# A helical minibinder on a gene transfer agent family protein

The surface covered by this binder was a mostly helical face of a gene transfer agent family protein from Methylobacteriaceae, with hydrophobic side chains at its center and charged ones around its rim. The binder, 92 residues long, lay against it mainly through the first of its four helices.

Target sequence: MSRTAHVAFFGDHDHTFDLAKPELIRELENLTGVGIGALVGRVIETRTFFHADLEAVLRLGLIGGGVHPKPAAHLVETYLPLMPLAEVQTIAIGTLAALWFGVKPTPEHIVNEETEQ

Starting binder: MRRRRRRFSRRERRLIDQFLTLVQTYIKMVFIREGRSDKEADEFLERVEEIFDNNDNLRDAAEHVIEFIKESLGDSGESIIDILIDFFESMQ

Backbone model:
Amino acid sequence: MSRTAHVAFFGDHDHTFDLAKPELIRELENLTGVGIGALVGRVIETRTFFHADLEAVLRLGLIGGGVHPKPAAHLVETYLPLMPLAEVQTIAIGTLAALWFGVKPTPEHIVNEETEQ
Amino acid sequence: MRRRRRRFSRRERRLIDQFLTLVQTYIKMVFIREGRSDKEADEFLERVEEIFDNNDNLRDAAEHVIEFIKESLGDSGESIIDILIDFFESMQ
């Protein structure tokens, strides 16, 4: 799994959201009208985002996670109106945080405390 | 199966994942702002995970995490606590 991939339940399934590809970041900046740093700031820190910011993060995140563009748009169109906005924002937060901080693999629980197999 | 105390439904596990996403994100932001180390943040988040491992009830686990943040961070944790409470209440 990519160090920038965020896995979250969306709609009926867990989906992977990954914005690391430069062309996705560029398109996200174009759609939102701000640089990626400012977008992270308004979604996570000041919470002054537009609904369109959340839509773009999720849709482009799905594309980066391997969903083709038309199915990704369909998923977002289908499920965004059905979800509490707090849940939508939390997925966007996780997606942007995975890009910003990376996702550290969870170490297998304290390697070798079960070495006696 | 040393961590076999997680007895949460699929819906509850989704809520836990969302709650932990918020905690991890905002804790990392606070620790960076205060100049605290990555190791210190990881240790803090490990203790948060332990609270969920040791509680069978989602509400109790979330309340214990909120209390842990308050006791550990004082004023620095206030905005995190407000965000976590708002999230939990919005999912009612």
């Amino acid at each position: 799994m990519s160090r920038t991939a965020h896995v979250a339940f969306f709609g009926d399934h867990d989906h992977t959201f990954d914005l690391a590809k430069p062309e996705l970041i560029r398109e996200l900046e174009n759609l939102t009208g701000v640089g990626i740093g400012a977008l992270v700031g308004r979604v996570i820190e000041t919470r002054t985002f537009f609904h369109a910011d959340l839509e773009a993060v999720l849709r482009l995140g799905l594309i980066g996670g391997g969903v083709h563009p038309k199915p990704a748009a369909h998923l977002v169109e289908t499920y965004l109106p059905l979800m509490p906005l707090a849940e939508v924002q939390t997925i966007a937060i996780g997606t942007l945080a995975a890009l910003w901080f990376g996702v550290k693999p969870t170490p297998e629980h304290i390697v070798n405390e079960e070495t006696e197999q | 199966m040393r961590r076999r105390r997680r007895r949460f439904s699929r819906r509850e596990r989704r809520l836990i994942d969302q709650f932990l996403t918020l905690v991890q994100t905002y804790i990392k932001m606070v620790f960076i702002r205060e100049g605290r180390s990555d190791k210190e943040a990881d240790e803090f988040l490990e203790r948060v995970e332990e609270i969920f491992d040791n509680n069978d009830n989602l509400r109790d686990a979330a309340e214990h995490v909120i209390e842990f943040i308050k006791e550990s961070l004082g004023d620095s944790g206030e905005s995190i606590i407000d965000i976590l409470i708002d999230f939990f209440e919005s999912m009612q």

All structures were predictions, and every outcome came from scoring those models rather than from measurement. Each mutant was compared with the parent, the best design up to that point, which stayed in place unless outperformed.

## Helix 1 and the adjoining rim

The first mutant was p.Thr25Ile + p.Tyr26Val + p.Arg33Asn + p.Ile83Pro. Binder Thr25 had rested on target Ile44, Ile93 and Ala97, while Tyr26 lay against both isoleucines and hydrogen-bonded to the target's Ile44 backbone and Arg47. Binder Ile83 had touched Arg47, and Arg33 had no stable partner. Predicted affinity decreased sharply, and no reliable binding mode emerged. Valine cannot make tyrosine's hydrogen bonds and proline disrupts helices, so either may have contributed.

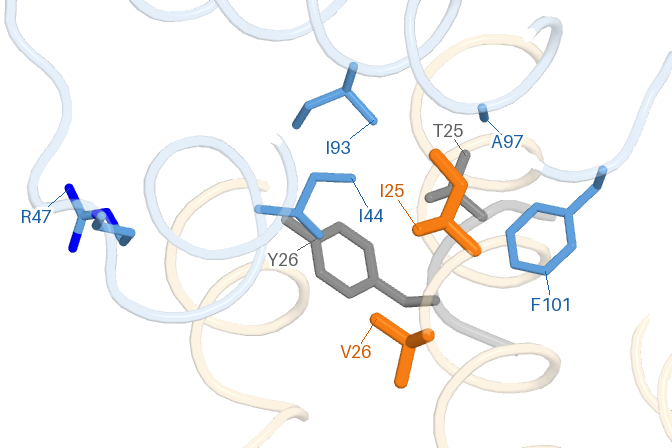
p.Thr25Ile + p.Tyr26Val near target Ile44, Arg47, Ile93 and Ala97, with old side chains gray, new ones orange and target residues blue. In every panel, a dashed line is a polar contact in that particular model; some don't hold up in repeat predictions, and the text doesn't count them.

In p.Arg33Asn + p.Asp38His, neither original residue had held a lasting target contact. The mutant was level with the parent by the score, although Asn33 hydrogen-bonded to target Glu45 and His38 met target Phe101. Asn33 was therefore an unlikely cause of the previous result.

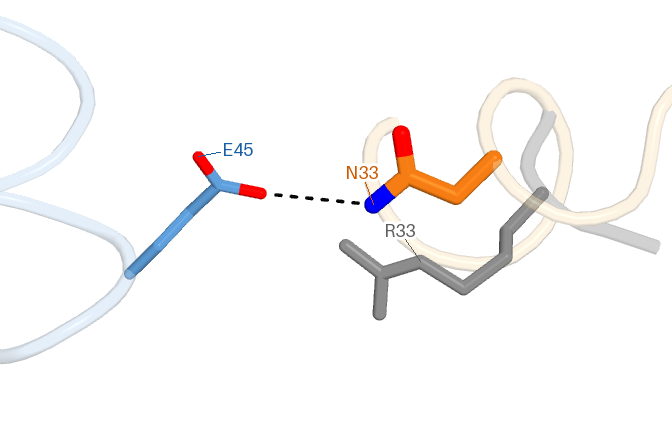
p.Arg33Asn beside target Glu45.

Next came p.Gln18Leu + p.Asp42Tyr. Binder Gln18 had lain against target Glu87 and Thr90, hydrogen-bonding to the former, and Asp42 on helix 2 had formed a salt bridge with target Lys104. This mutant outperformed the parent in silico and replaced it. Leu18 kept both neighbors and Tyr42 rested on target Lys104 and Pro105, though binder Leu22 lost touch with target Ile93. Nonpolar packing may have been worth more than two exposed polar interactions, but the replacements were not tested separately.

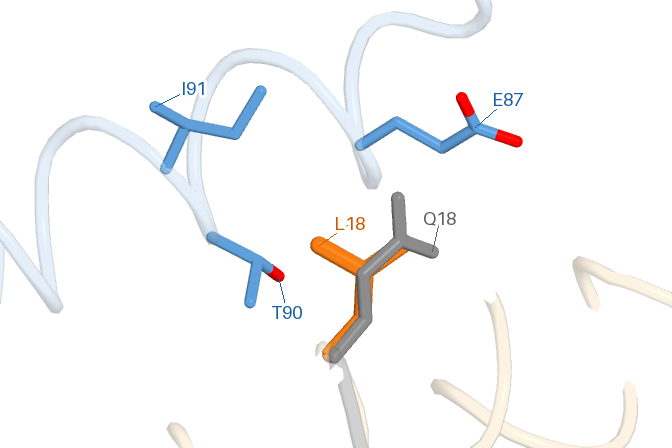
p.Gln18Leu among target Glu87, Thr90 and Ile91.

The pair p.Leu18Trp + p.Glu46Leu altered the leucine on target Glu87 and Thr90 and a glutamate that only grazed target Lys104. It was computed to be strongly unfavorable. Trp18 reached the same residues and Leu46 none consistently, while binder Tyr26 lost its bond to target Arg47 and Tyr42 left target Lys104. The bulky indole may have disturbed the fit.

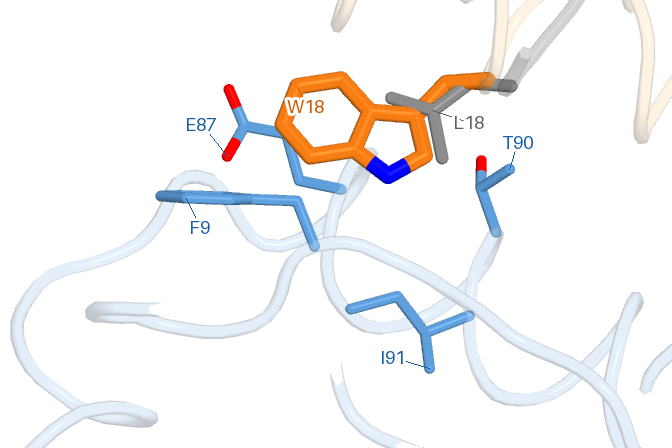
p.Leu18Trp with target Phe9, Glu87, Thr90 and Ile91.

With p.Tyr26His + p.Glu49Asn, the binder exchanged the tyrosine linking target Ile44 and Arg47, and a glutamate at the fringe of target Lys104. The mutant was inferior by the score. His26 kept the Ile44 contacts but not the Arg47 bond, perhaps because histidine is shorter, and Asn49 had no stable partner. The binder shifted, and its Asp86 paired with Arg47.

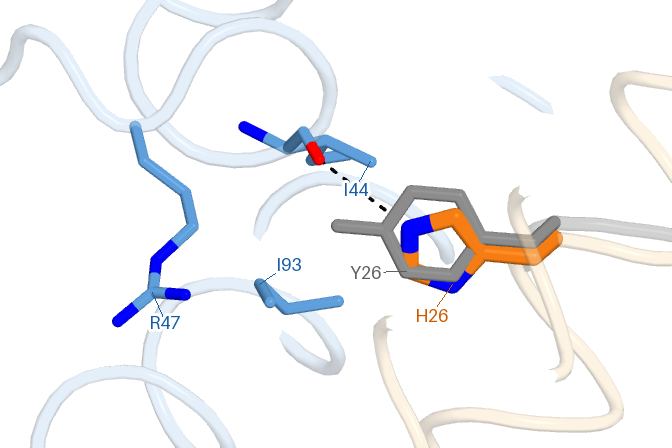
p.Tyr26His near target Ile44, Arg47 and Ile93.

In p.Leu18Asn + p.Ile32Ala, the original side chains had covered target Glu87 and Thr90, and target Phe101, respectively. The mutant underperformed by a wide margin in silico. Asn18 retained only Thr90, and Ala32 scarcely reached Phe101. Binder Leu22 regained target Ile93, but Tyr26 lost its Arg47 bond. Reduced nonpolar coverage was a plausible cause.

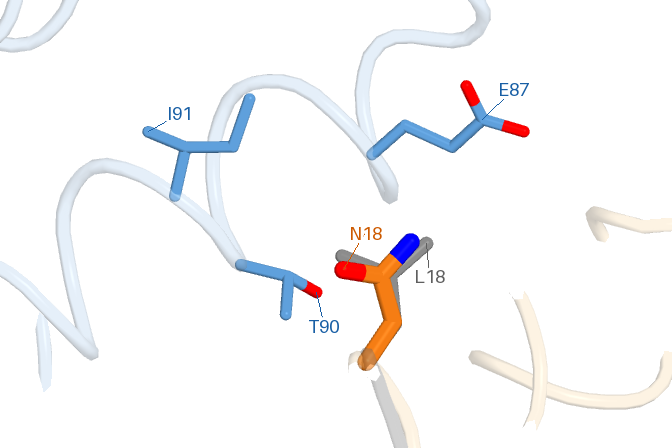
p.Leu18Asn beside target Glu87, Thr90 and Ile91.

## Around target Thr90 and Ile93

Both binder residues changed in p.Thr21Ala + p.Leu22Phe had leaned on target Thr90. Predicted affinity fell steeply, and the binder could not be placed with confidence. A smaller side chain beside a larger one may have spoiled a close fit between helices.

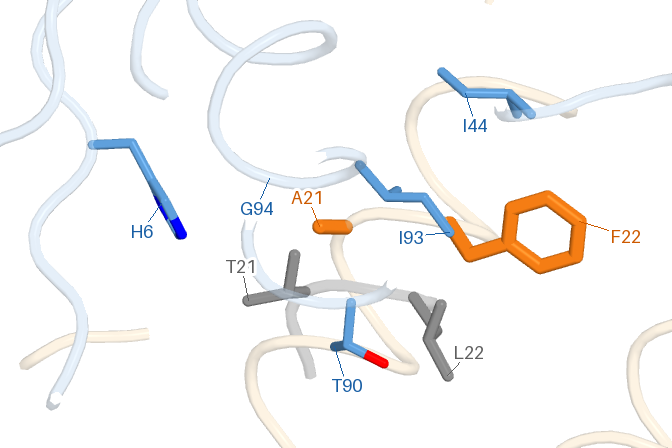
p.Thr21Ala + p.Leu22Phe near target Thr90, Ile93 and Gly94.

The mutant p.Thr21Ser + p.Leu22Phe + p.Tyr42Glu + p.Leu45Tyr changed the same Thr90 contacts, along with the tyrosine on target Lys104 and Pro105 and a leucine with no regular partner. It was far inferior by the score and gave no dependable complex. Phe22 was shared with the previous mutant, which made it a suspect without isolating it.

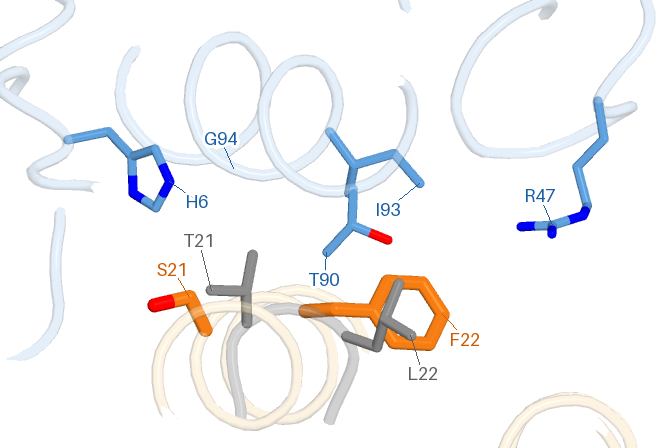
p.Thr21Ser + p.Leu22Phe, laid onto the parent's pose, near target Thr90, Ile93 and Gly94.

Another combination was p.Thr25Glu + p.Ile32Met + p.Leu45Asp + p.Ser90Val. Binder Thr25 had sat on target Ile44, Ile93 and Ala97, and Ile32 on target Phe101. Binder Leu45 had no consistent contact, and Ser90 brushed target Ala86. The set was computed to be highly unfavorable, leaving the pose uncertain. Burying a carboxylate at position 25 would probably be costly, though the other replacements could also have mattered.

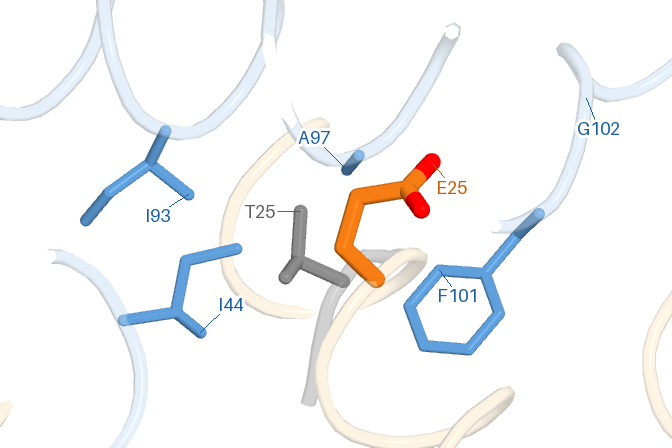
p.Thr25Glu, overlaid on the parent's pose, among target Ile44, Ile93, Ala97 and Phe101.

In p.Leu22Glu + p.Phe87Tyr, the leucine had touched target Thr90 and the phenylalanine, on helix 4, target Ala86. The mutant underperformed severely in silico, again without a trustworthy pose. Both replacements added polarity, and a charge at position 22 seemed the likelier problem.

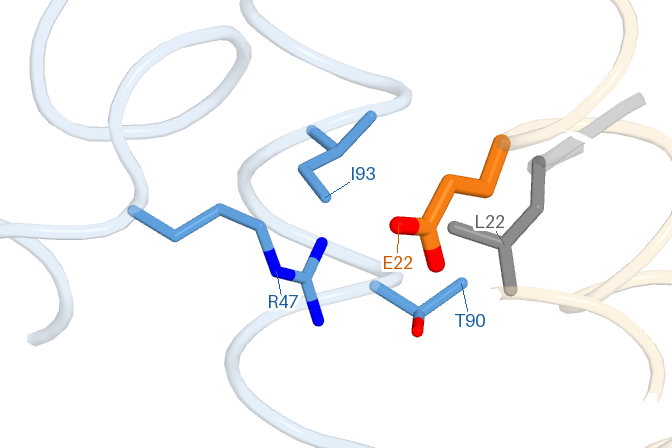
p.Leu22Glu, overlaid on the parent's pose, near target Arg47, Thr90 and Ile93.

## Target Phe101, Thr90 and the strand

The replacements p.Lys28Met + p.Asp38Lys involved a lysine lying on target Phe101 and an aspartate without a stable contact. Predicted affinity increased, and this mutant became the parent. Met28 stayed on Phe101, and Lys38 hydrogen-bonded to that residue's backbone. Methionine can cover a ring without bringing a charge and lysine can reach a backbone carbonyl, so either may have helped.

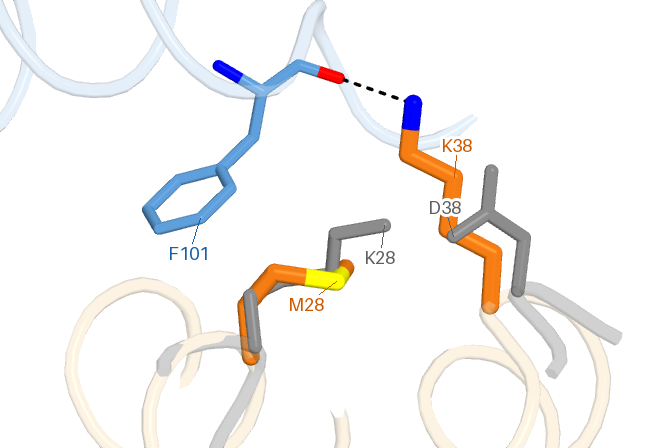
p.Lys28Met + p.Asp38Lys around target Phe101.

Before p.Leu22Phe + p.Glu49Asp, binder Leu22 had touched target Thr90, and Glu49 had by now formed a salt bridge with target Lys104. The mutant was greatly inferior by the score. Asp49 kept the bridge and Phe22 added target Ile93, but binder Tyr26 and Ile83 lost their interactions with target Arg47, and binder Met91 left target Pro84. The ring may have wedged helix 4 away, consistent with the other Phe22 mutants.

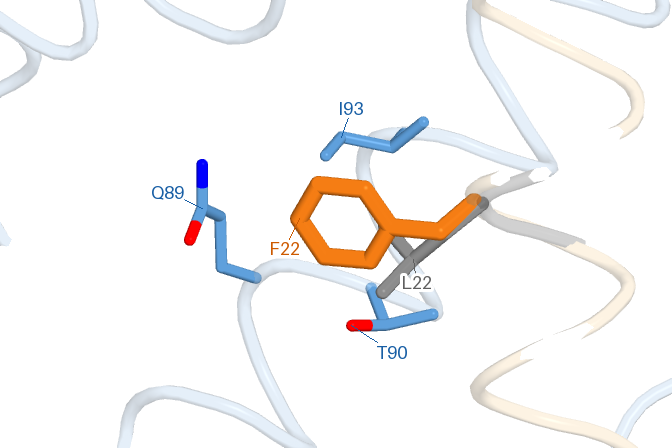
p.Leu22Phe against target Gln89, Thr90 and Ile93.

Of the binder residues in p.Arg4Gln + p.Asp17His + p.Asp75Ser + p.Ser90Ala, only Ser90 had been in regular reach of the target, just brushing Ala86. The combination was computed to be favorable and was carried forward as the parent. His17 hydrogen-bonded to the backbone of target Val7 and rested on Ala8. The other three gained no contacts, and binder Glu49 lost its salt bridge. The new hold on the strand was the most visible explanation, though not an isolated one.

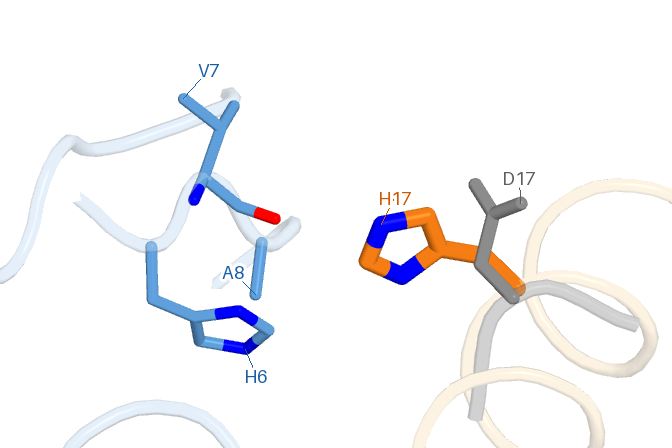
p.Asp17His beside target His6, Val7 and Ala8.

In p.Arg14Glu + p.Leu18Phe, the arginine had lain along target Phe9 and the leucine on target Glu87 and Thr90. Predicted affinity decreased. Yet those contacts survived, Phe18 added target Ile91, and binder Arg11 paired with Glu87. The contacts did not explain the result.

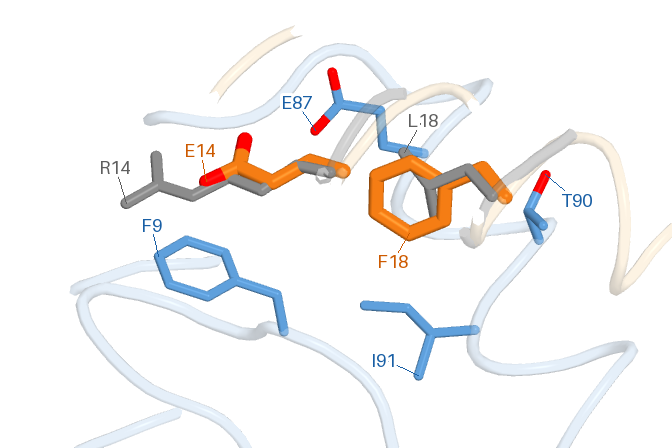
p.Arg14Glu + p.Leu18Phe with target Phe9, Glu87, Thr90 and Ile91.

## Helices 2 and 4 and the region of target Ile44

Two helix 4 residues without lasting target contacts changed in p.Ser79Arg + p.Asp86Glu. The pair was computed to be about neutral. Arg79 hydrogen-bonded to the backbone of target Glu45, and Glu86 remained free. Such a peripheral bond may gain little over one to water.

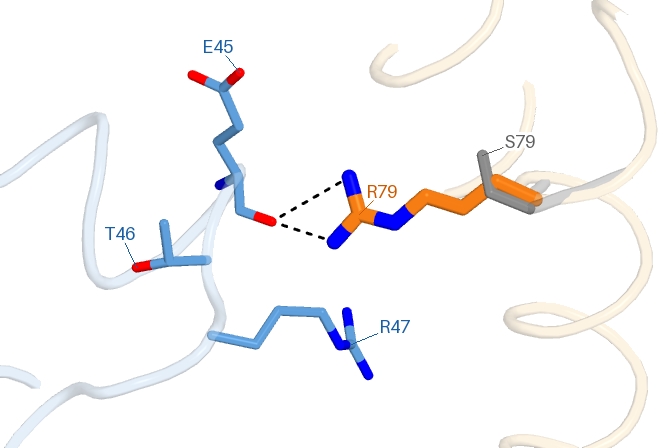
p.Ser79Arg near target Glu45, Thr46 and Arg47.

For p.Glu43Asp + p.Ile83Met, the glutamate had sat near the like charge of target Glu114, and the isoleucine against target Arg47. The mutant underperformed in silico. Neither new residue held a contact, and Arg47 traded its bond to binder Tyr26 for a salt bridge with binder Asp86. Ile83 may have helped position that arginine.

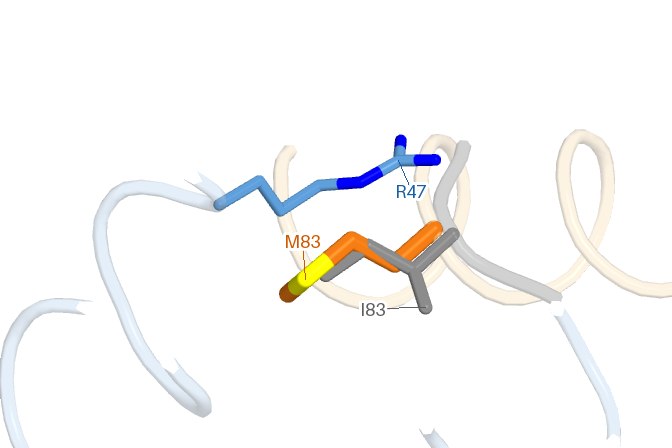
p.Ile83Met beside target Arg47.

The mutant p.Lys38Trp + p.Glu43Phe removed two charges lying near like ones, target Arg3 and Glu114 respectively. Lys38 had also bonded to the backbone of target Phe101. The result was inferior by the score. Trp38 leaned on Phe101 without that bond, and Phe43 found no partner. As with His38, ring contact at this position brought no evident benefit.

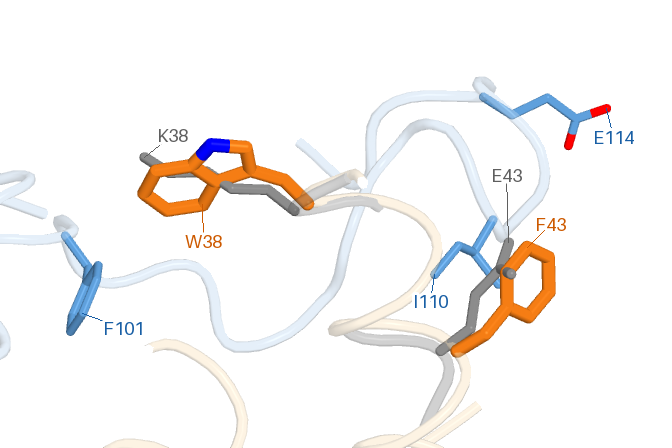
p.Lys38Trp + p.Glu43Phe with target Phe101, Ile110 and Glu114.

In p.Met29Leu + p.Glu67Arg, the methionine had spanned target Ile44, Glu45 and Phe101, while the helix 3 glutamate had no target partner. Predicted affinity was essentially unchanged. Leu29 kept only Phe101 and Arg67 stayed unengaged, suggesting that methionine's extra reach was dispensable.

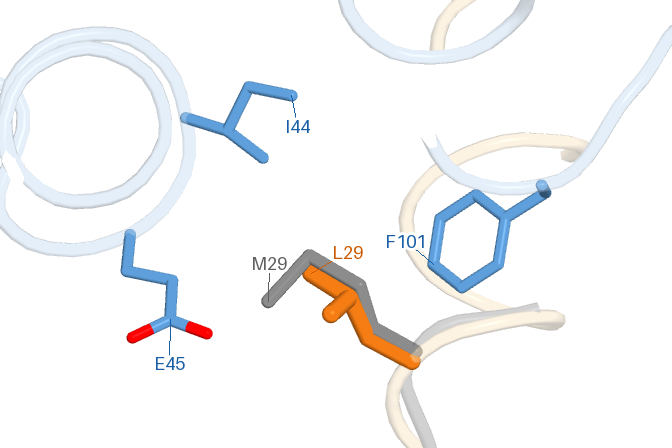
p.Met29Leu among target Ile44, Glu45 and Phe101.

The pair p.Tyr26Met + p.Glu46Arg changed the tyrosine bonded to target Ile44 and Arg47, and a glutamate that now lay against target Lys104 and Pro107, forming a salt bridge with the lysine. It was computed to be very unfavorable, with no credible pose. Losing the tyrosine's hydrogen bonds and setting arginine beside lysine could each have contributed.

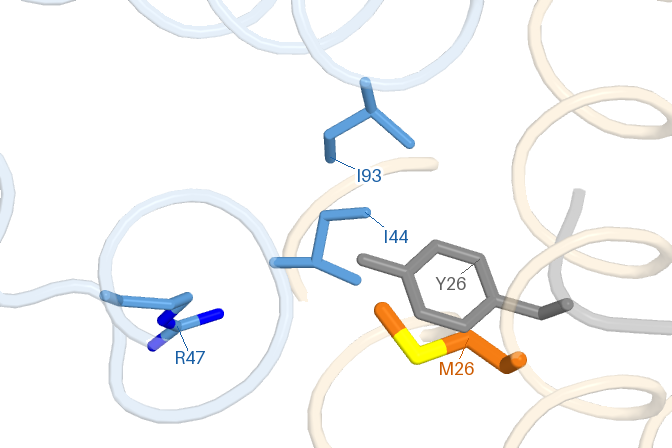
p.Tyr26Met near target Ile44, Arg47 and Ile93.

## The whole interface

The best design carried p.Arg4Gln + p.Asp17His + p.Gln18Leu + p.Lys28Met + p.Asp38Lys + p.Asp42Tyr + p.Asp75Ser + p.Ser90Ala. It was far superior to the starting binder by the score, and its interface was predicted with confidence.

Final binder: MRRQRRRFSRRERRLIHLFLTLVQTYIMMVFIREGRSKKEAYEFLERVEEIFDNNDNLRDAAEHVIEFIKESLGSSGESIIDILIDFFEAMQ

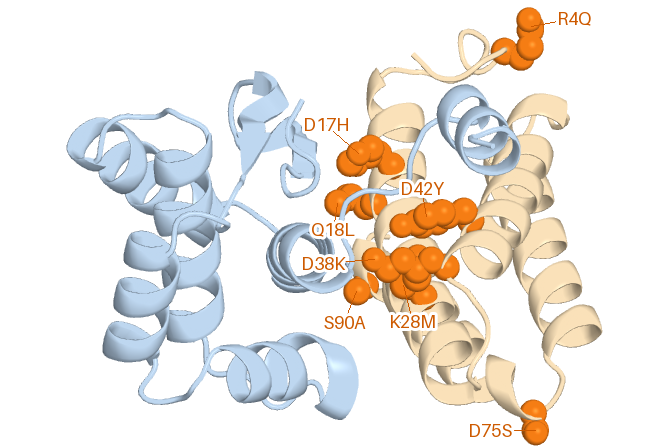
The final complex, with the target pale blue, the binder pale orange and side chains differing from the start as orange spheres.

Because replacements always came in groups, preferences at single positions remained inferences. At the center, the predictions favored compact, uncharged binder side chains: leucines at 18 and 22 and threonine at 21 around target Thr90, and threonine at 25 over target Ile44, Ile93 and Ala97. They favored Tyr26 bridging the target's Ile44 backbone and Arg47, with binder Ile83 alongside, and nonpolar residues at binder positions 28 and 29 on target Phe101.

At the edges, the models preferred binder His17 and Lys38 bonding to the target backbone, and binder Tyr42 and Glu46 against target Lys104. They disfavored mutants with aromatic rings at binder positions 18 or 22, acids at 22 or 25, or any tested replacement of Tyr26, and they gave no reward for an extra rim contact on its own.